Designing a minibinder for a DUF4286 domain-containing protein

This site asks a binder to cover nonpolar side chains and an exposed stretch of strand backbone while accommodating the charged loops beside them. Burying nonpolar surface is generally favorable, but polar groups that lose their water need new partners. The target is a DUF4286 domain-containing protein from Bacteroidota, possibly a single domain of it, and the binder has 65 residues.

Target sequence: MNKPGTNEANSSRDEEVAIIYNLTVKVDPFIADRWLQWLLEEHAPEIVKTGCFTDFKVVRLLEVDDSEGPTFAIQYHAASKADYNRYNEIYAADMRKKSFDKWGDRFLAFRSVMQVVK

Starting binder: QIEFDIGGNYTPDELKELIKKFMKENGIKNVKFGDEGFKFEYDDISINMLIKLATYIMKELRKKQ

Co-folded model of the target and the binder:
């Protein structure tokens, strides 16, 4: 049965592919434990609560330069490009501001946006 | 499509010059800079090299403290 005036499902076809929003973060060694606790308990859950992502995964990178601190990857899984686009347009700036307000220069992040390939 | 989020006291021009210096010292070519947020063409950059770049930037940030 067709729903009159509801075309959003059709407009989202360009955005049906699953997306991984990946942050690779180098963290000052003197704050790394507190940063990780904050990330796992507060920041990443808040990002998932936006409804734009279904979950997150955090890993620590091995066999990389740790002389200025450990490196983590945080992967947020979006069911569609539309979900990622909504996060980027509505929430991303505020979430970045919260991170910088709390930790200042004590971390540096690379962002990459990836399409899931079967 | 790798994009840097870098906080701190650097201006965009200062950060760009640090990245250019690092890239030259490491023989990396084909780097393109965007207008806002630094976006890299990653044809010639491994994740290990990006982490070396991050380490380099973190050292320079400490010098400004």
């Amino acid at each position: 049965m067709n729903k009159p005036g509801t075309n959003e499902a059709n407009s989202s076809r360009d955005e049906e592919v699953a997306i991984i929003y990946n942050l690779t973060v180098k963290v000052d060694p003197f704050i790394a434990d507190r940063w990780l606790q904050w990330l796992l308990e507060e920041h990443a859950p808040e990002i998932v609560k936006t409804g734009c992502f279904t979950d997150f995964k955090v890993v620590r990178l091995l066999e990389v330069d740790d002389s200025e601190g450990p490196t983590f990857a945080i992967q947020y899984h979006a069911a569609s490009k539309a979900d990622y686009n909504r996060y980027n347009e509505i929430y991303a700036a505020d979430m970045r501001k919260k991170s910088f307000d709390k930790w200042g220069d004590r971390f540096l992040a690379f962002r990459s946006v990836m399409q899931v390939v079967k | 499509q790798i994009e840097f989020d870098i906080g701190g006291n650097y201006t965009p021009d200062e950060l760009k010059e640090l990245i250019k210096k690092f890239m030259k010292e490491n023989g990396i070519k084909n780097v393109k800079f965007g207008d806002e947020g630094f976006k890299f063409e990653y044809d010639d950059i491994s994740i290990n090299m990006l982490i070396k770049l991050a380490t380099y930037i973190m050292k320079e940030l400490r010098k400004k403290q």

Nothing here is measured: all structures and effects on binding are computed. Each mutant is made from and compared with the reference, the best design so far, and its mutations carry forward only if it becomes the new reference. Mutations are always in the binder.

1. Problem: What does K59->R do in helix 2? Solution: Predicted binding is essentially unchanged, so the starting design remains the reference. Lysine rests against target E68. Arginine keeps that contact and adds a salt bridge to it and a hydrogen bond to target S67, perhaps gaining little because water competes for these groups.

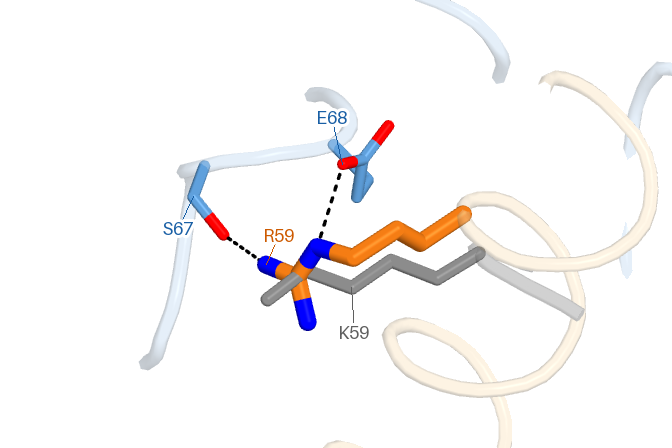
K59->R beside target S67 and E68, with the old side chain gray, the new one orange and target residues blue. Here and below, any dashes link polar atoms that lie close in one sampled model; the text goes by what most predictions agree on, which may be fewer bonds.

2. Problem: How does D5->Q/G8->N, in strand 1 and the following loop, fare? Solution: It leaves predicted binding about the same and is set aside. Glutamine loses the salt bridge to target R111 but retains the backbone hydrogen bond to target A109, which may matter more. Position 8 only grazes target D105 either way.

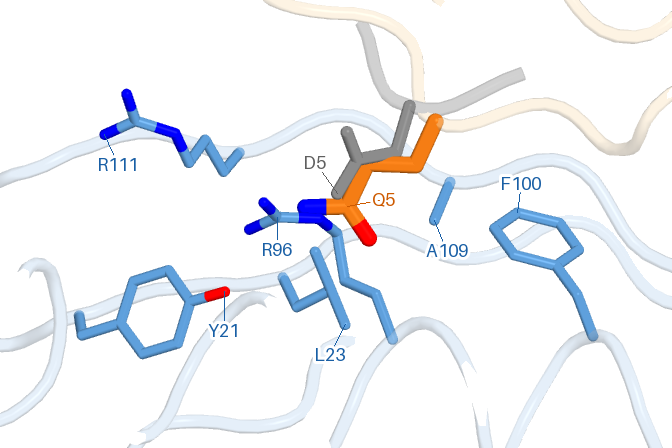
D5->Q among target R96, F100, A109 and R111.

3. Problem: What follows from Q65->R at the binder's C terminus? Solution: Predicted binding is improved, and this mutant becomes the reference. Glutamine has no steady partner, whereas arginine forms salt bridges with target D28 and D105. These apparently outweigh both lying against the positive target R106 and the loss of binder R62's bridge to target D28.

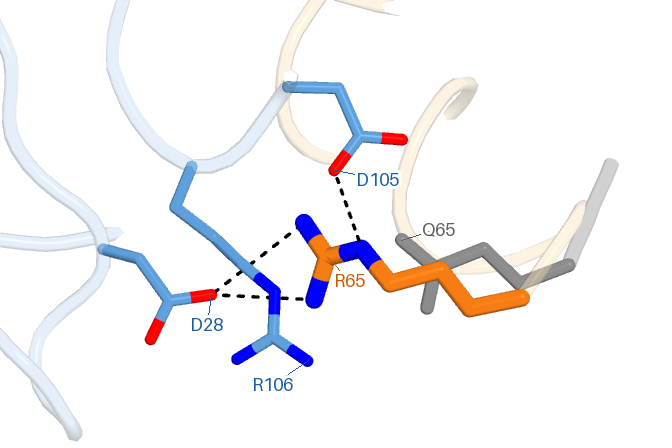
Q65->R with target D28, D105 and R106.

4. Problem: Does E3->Y in strand 1 make a difference? Solution: Predicted binding holds about level, and the reference stays. Tyrosine gives up the salt bridge to target R111 but still touches that residue and pairs with its backbone. As in mutant 2, a charge pair with this arginine seems dispensable, although a new bridge from binder E36 to target R96 may compensate.

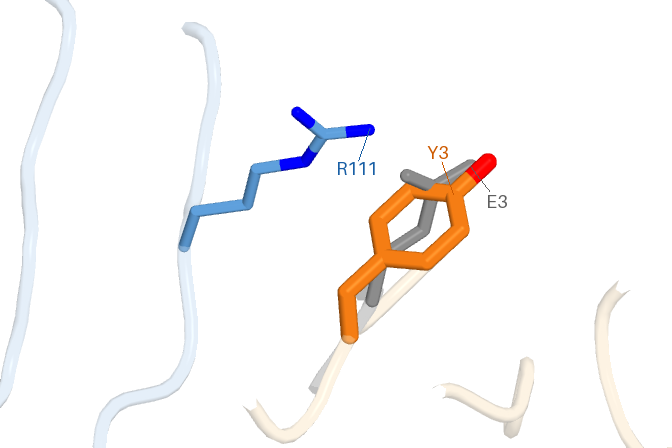
E3->Y beside target R111.

5. Problem: What happens with I6->H/L50->M/I51->A/R65->D, spanning strand 1, helix 2 and the terminus? Solution: Predicted binding is reduced, and the mutant is dropped. In the reference, binder I6, L50 and I51 meet target L108, F110 and V64, respectively. The mutant cannot be placed reliably, so its contacts are unknown. Poorer nonpolar contact and an aspartate facing target D28 and D105 are plausible causes.

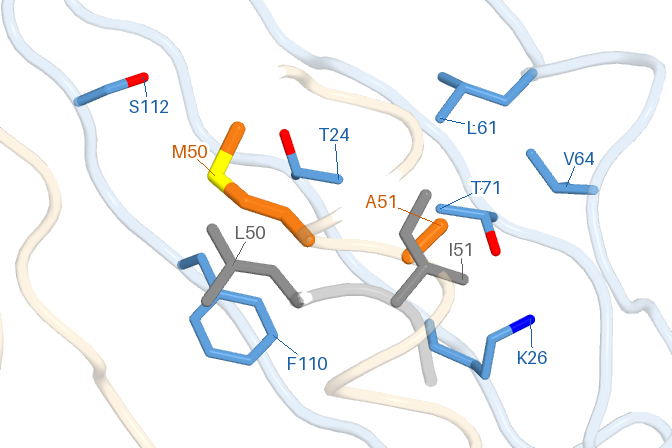
I51->A and L50->M near target L61, V64, T71 and F110.

6. Problem: What is the effect of G7->I/N9->A/I47->F, in strand 1, the loop and helix 2? Solution: The reference is replaced, as predicted binding is improved. Glycine only skims the surface, while isoleucine settles against target F100 and F107. Alanine makes firmer contact with target D105, and phenylalanine reaches beyond target F110 to T24 and L61. More buried nonpolar surface probably helps, but no single mutation can be credited.

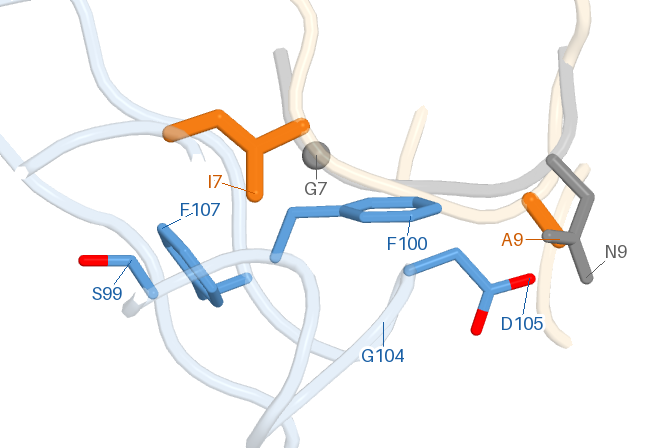
G7->I and N9->A near target F100, G104, D105 and F107.

7. Problem: How does the loop pair G8->S/Y10->R compare? Solution: Predicted binding is improved, and both mutations carry forward. Serine makes little contact, but arginine forms a salt bridge with target D105 where tyrosine has no steady partner, a likely source of the gain. The strand pairing also shifts: binder D5 replaces E3 in bonding to the backbone of target R111, and binder I6 gains contact with target F110.

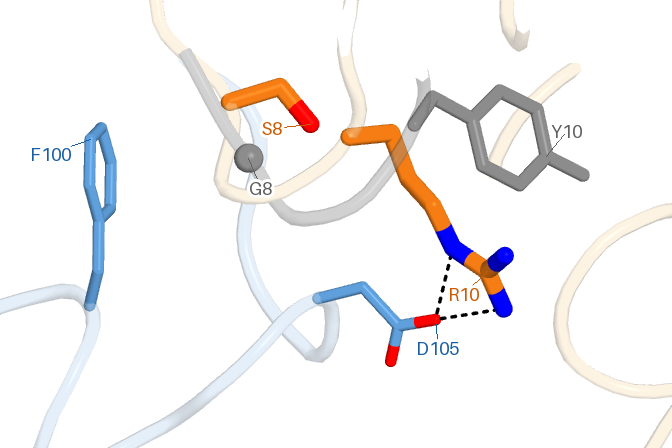
G8->S/Y10->R near target F100 and D105, with the old binder laid onto the new pose.

8. Problem: What comes of S8->E/L61->K/R62->Y, in the loop and helix 2? Solution: Predicted binding is greatly reduced, so the reference stands. Position 8 remains peripheral. Lysine hydrogen-bonds to the backbone of target D105, and tyrosine to target D28. However, position 62 loses its salt bridge to target E68, and binder R10 and R65 lose some contact with target D105. These losses may outweigh the new bonds.

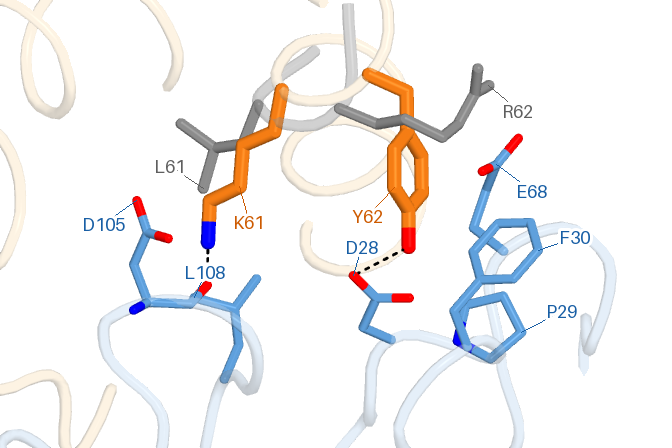
R62->Y and L61->K near target D28, P29, F30, E68 and D105.

9. Problem: What does I7->M/A54->S do in strand 1 and helix 2? Solution: There is no clear change in predicted binding, and neither mutation is kept. Methionine trades contact with target F100 for L23 while preserving the backbone hydrogen bond to target A109. Serine, like alanine, fits against target K26 and F110. Both replacements seem close enough in size to fill the same roles.

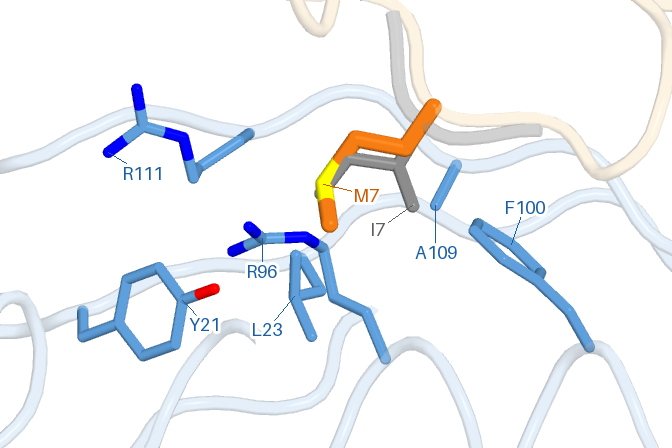
I7->M among target L23, R96, F100, A109 and R111.

10. Problem: How does A9->I/K59->R/R62->Y, in the loop and helix 2, fare? Solution: With predicted binding sharply reduced, it is discarded. Isoleucine retains target F100 but loses G104 and D105, and nearby binder I7 slips off target F100. Tyrosine forfeits the bridge to target E68 and only brushes D28, though binder R59 now bridges to target E68. Since K59->R alone is neutral in mutant 1, suspicion falls on the other two mutations.

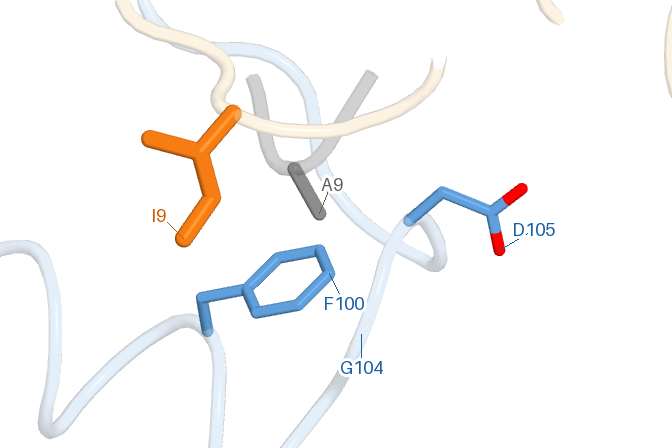
A9->I beside target F100, G104 and D105.

11. Problem: What results from I6->V/A9->G, in strand 1 and the loop? Solution: Predicted binding is reduced, and the reference is retained. Valine still touches target L108 and F110, but glycine loses alanine's contacts with target F100, G104 and D105. A missing methyl group and a looser loop could explain this, although the shorter valine may contribute.

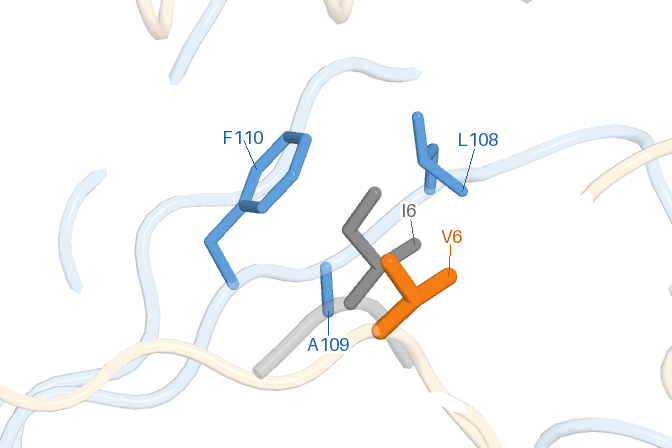
I6->V beside target L108, A109 and F110.

12. Problem: What happens with F4->Y/E41->F/T55->N/L61->F, across strands 1 and 2 and helix 2? Solution: Predicted binding is improved, and all four enter the reference. Where threonine simply touches target K26 and D65, asparagine hydrogen-bonds to both, including the aspartate's backbone. Binder F61 contacts target D105 as leucine does, while binder Y4 and F41 have no steady target partners. The new hydrogen bonds are a plausible explanation, but T55->N is not tested alone.

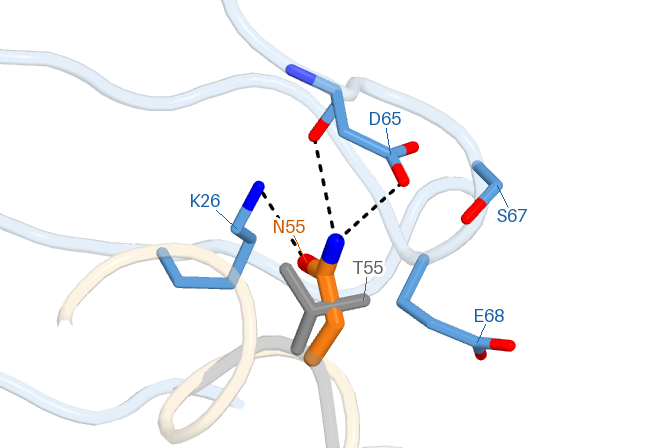
T55->N with target K26, D65, S67 and E68.

13. Problem: How does L50->F/F61->R/R62->E in helix 2 compare? Solution: Predicted binding is strongly reduced, and the mutant is set aside. Position 50 still meets target F110, and the new arginine adds a hydrogen bond to the backbone of target D105. Glutamate, however, loses the bridge to target E68 and puts negative charge near target D28. Charge reversal beside these acidic loops is the likeliest cause.

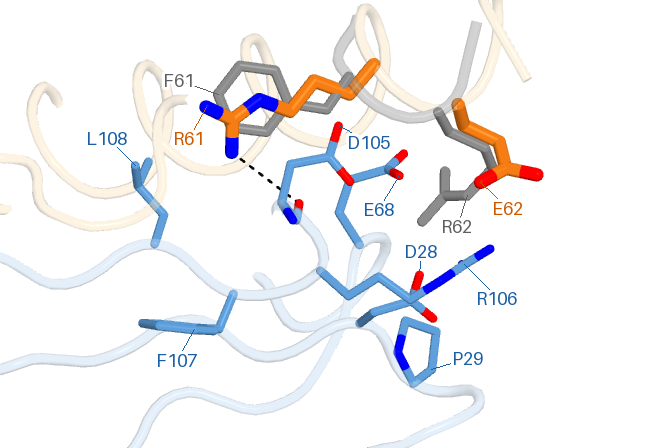
F61->R and R62->E near target D28, E68 and D105.

14. Problem: Does D5->E in strand 1 make a difference? Solution: Predicted binding is effectively unchanged, so aspartate stays. Both acids lie against target R111, form a salt bridge with it and pair with its backbone. The extra methylene appears to offer nothing new.

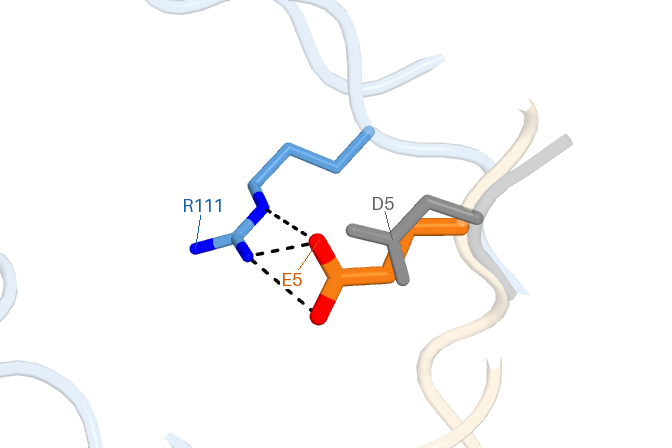
D5->E beside target R111.

15. Problem: What follows from D5->E/S8->R/R65->L, in strand 1, the loop and the terminus? Solution: Predicted binding is greatly reduced, and none is kept. Glutamate retains its bonds to target R111, and position 8 still makes only glancing contact. Leucine loses every steady contact of the terminal arginine, including the bridges to target D28 and D105. Read alongside mutants 3 and 14, this points to R65->L as the probable main cost.

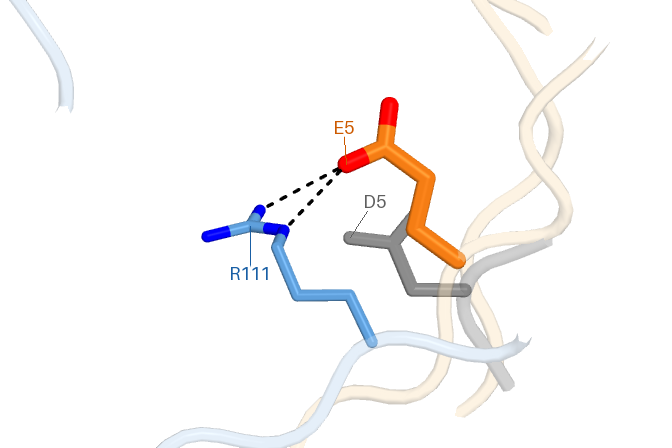
D5->E, one of this mutant's mutations, with target R111.

16. Problem: What is the effect of R10->Y/K59->R, in the loop and helix 2? Solution: The reference stays, because predicted binding is reduced. Tyrosine offers target D105 a hydrogen bond in place of a salt bridge, and binder R65 loses its bond to that residue's backbone. Binder R59 again bridges to target E68. Given mutants 1 and 7, the result suggests that positive charge matters at position 10.

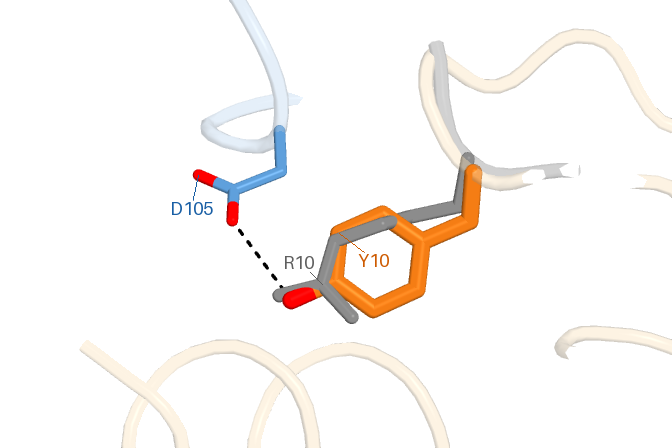
R10->Y beside target D105.

17. Problem: What comes of A9->Y/M58->V/R62->Y/R65->Y, in the loop, helix 2 and the terminus? Solution: Predicted binding is reduced by a wide margin, and the mutant is dropped. Binder Y9 trades target G104 for K97. Valine keeps target K26 and gains E68 and L108, but loses methionine's reach to target V27, D28, R106 and F107. The tyrosines at 62 and 65 hydrogen-bond to the target backbone but cannot form the arginines' salt bridges. Several of these losses probably add up.

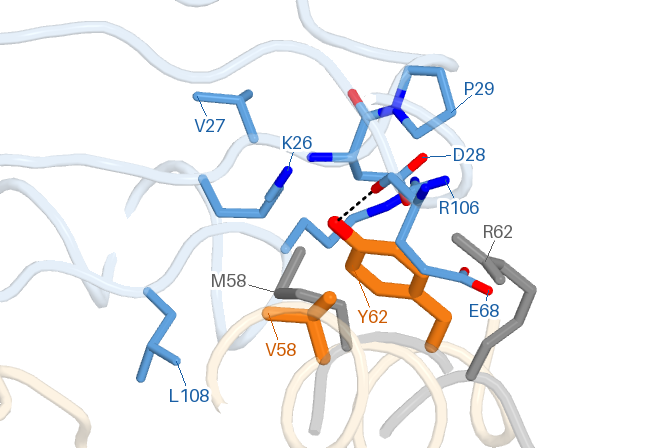
M58->V and R62->Y among target K26, V27, D28, E68, R106 and L108.

The best design overall is mutant 12, whose predicted binding is greatly improved over the start and whose interface is modelled with confidence. It carries F4->Y/G7->I/G8->S/N9->A/Y10->R/E41->F/I47->F/T55->N/L61->F/Q65->R.

Final binder: QIEYDIISARTPDELKELIKKFMKENGIKNVKFGDEGFKFFYDDISFNMLIKLANYIMKEFRKKR

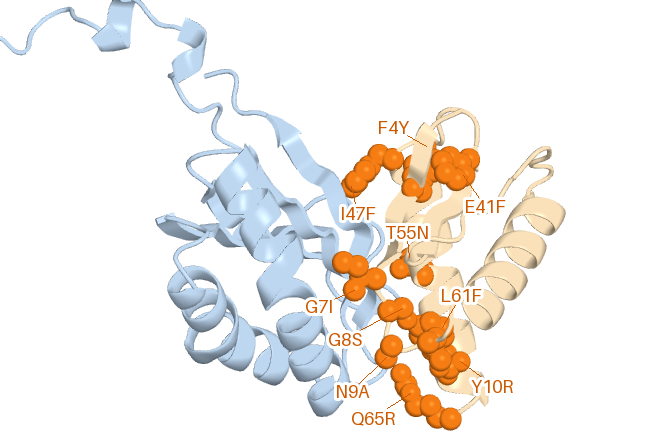
The final complex, with the target pale blue, the binder pale orange and side chains that differ from the start as orange spheres.

The predictions favor a binder strand whose backbone pairs with target R111 and A109 through positions 5 and 7. Either acid serves at 5. Nonpolar side chains suit position 6, against target L108 and F110, and position 7, where isoleucine and methionine do about equally well. Alanine suits position 9 beside target F100 and G104; mutants with glycine or bulky residues there fare worse, though always alongside other mutations.

Along helix 2, the favored design has nonpolar residues at 47, 50, 51 and 57, covering target L61, F110, V64 and L108, respectively. It has a small residue at 54, an asparagine at 55 bonding to target K26 and D65, and a long, flexible methionine at 58.

Around this core, the predictions favor arginines facing the acidic loops: binder 10 toward target D105, binder 62 toward target E68, and binder 65 toward target D28 and D105. Only the last is supported by a single mutation, but every mutant that removes one of them has reduced predicted binding. The predictions therefore argue against neutral or acidic replacements at these positions, even those that offer new hydrogen bonds.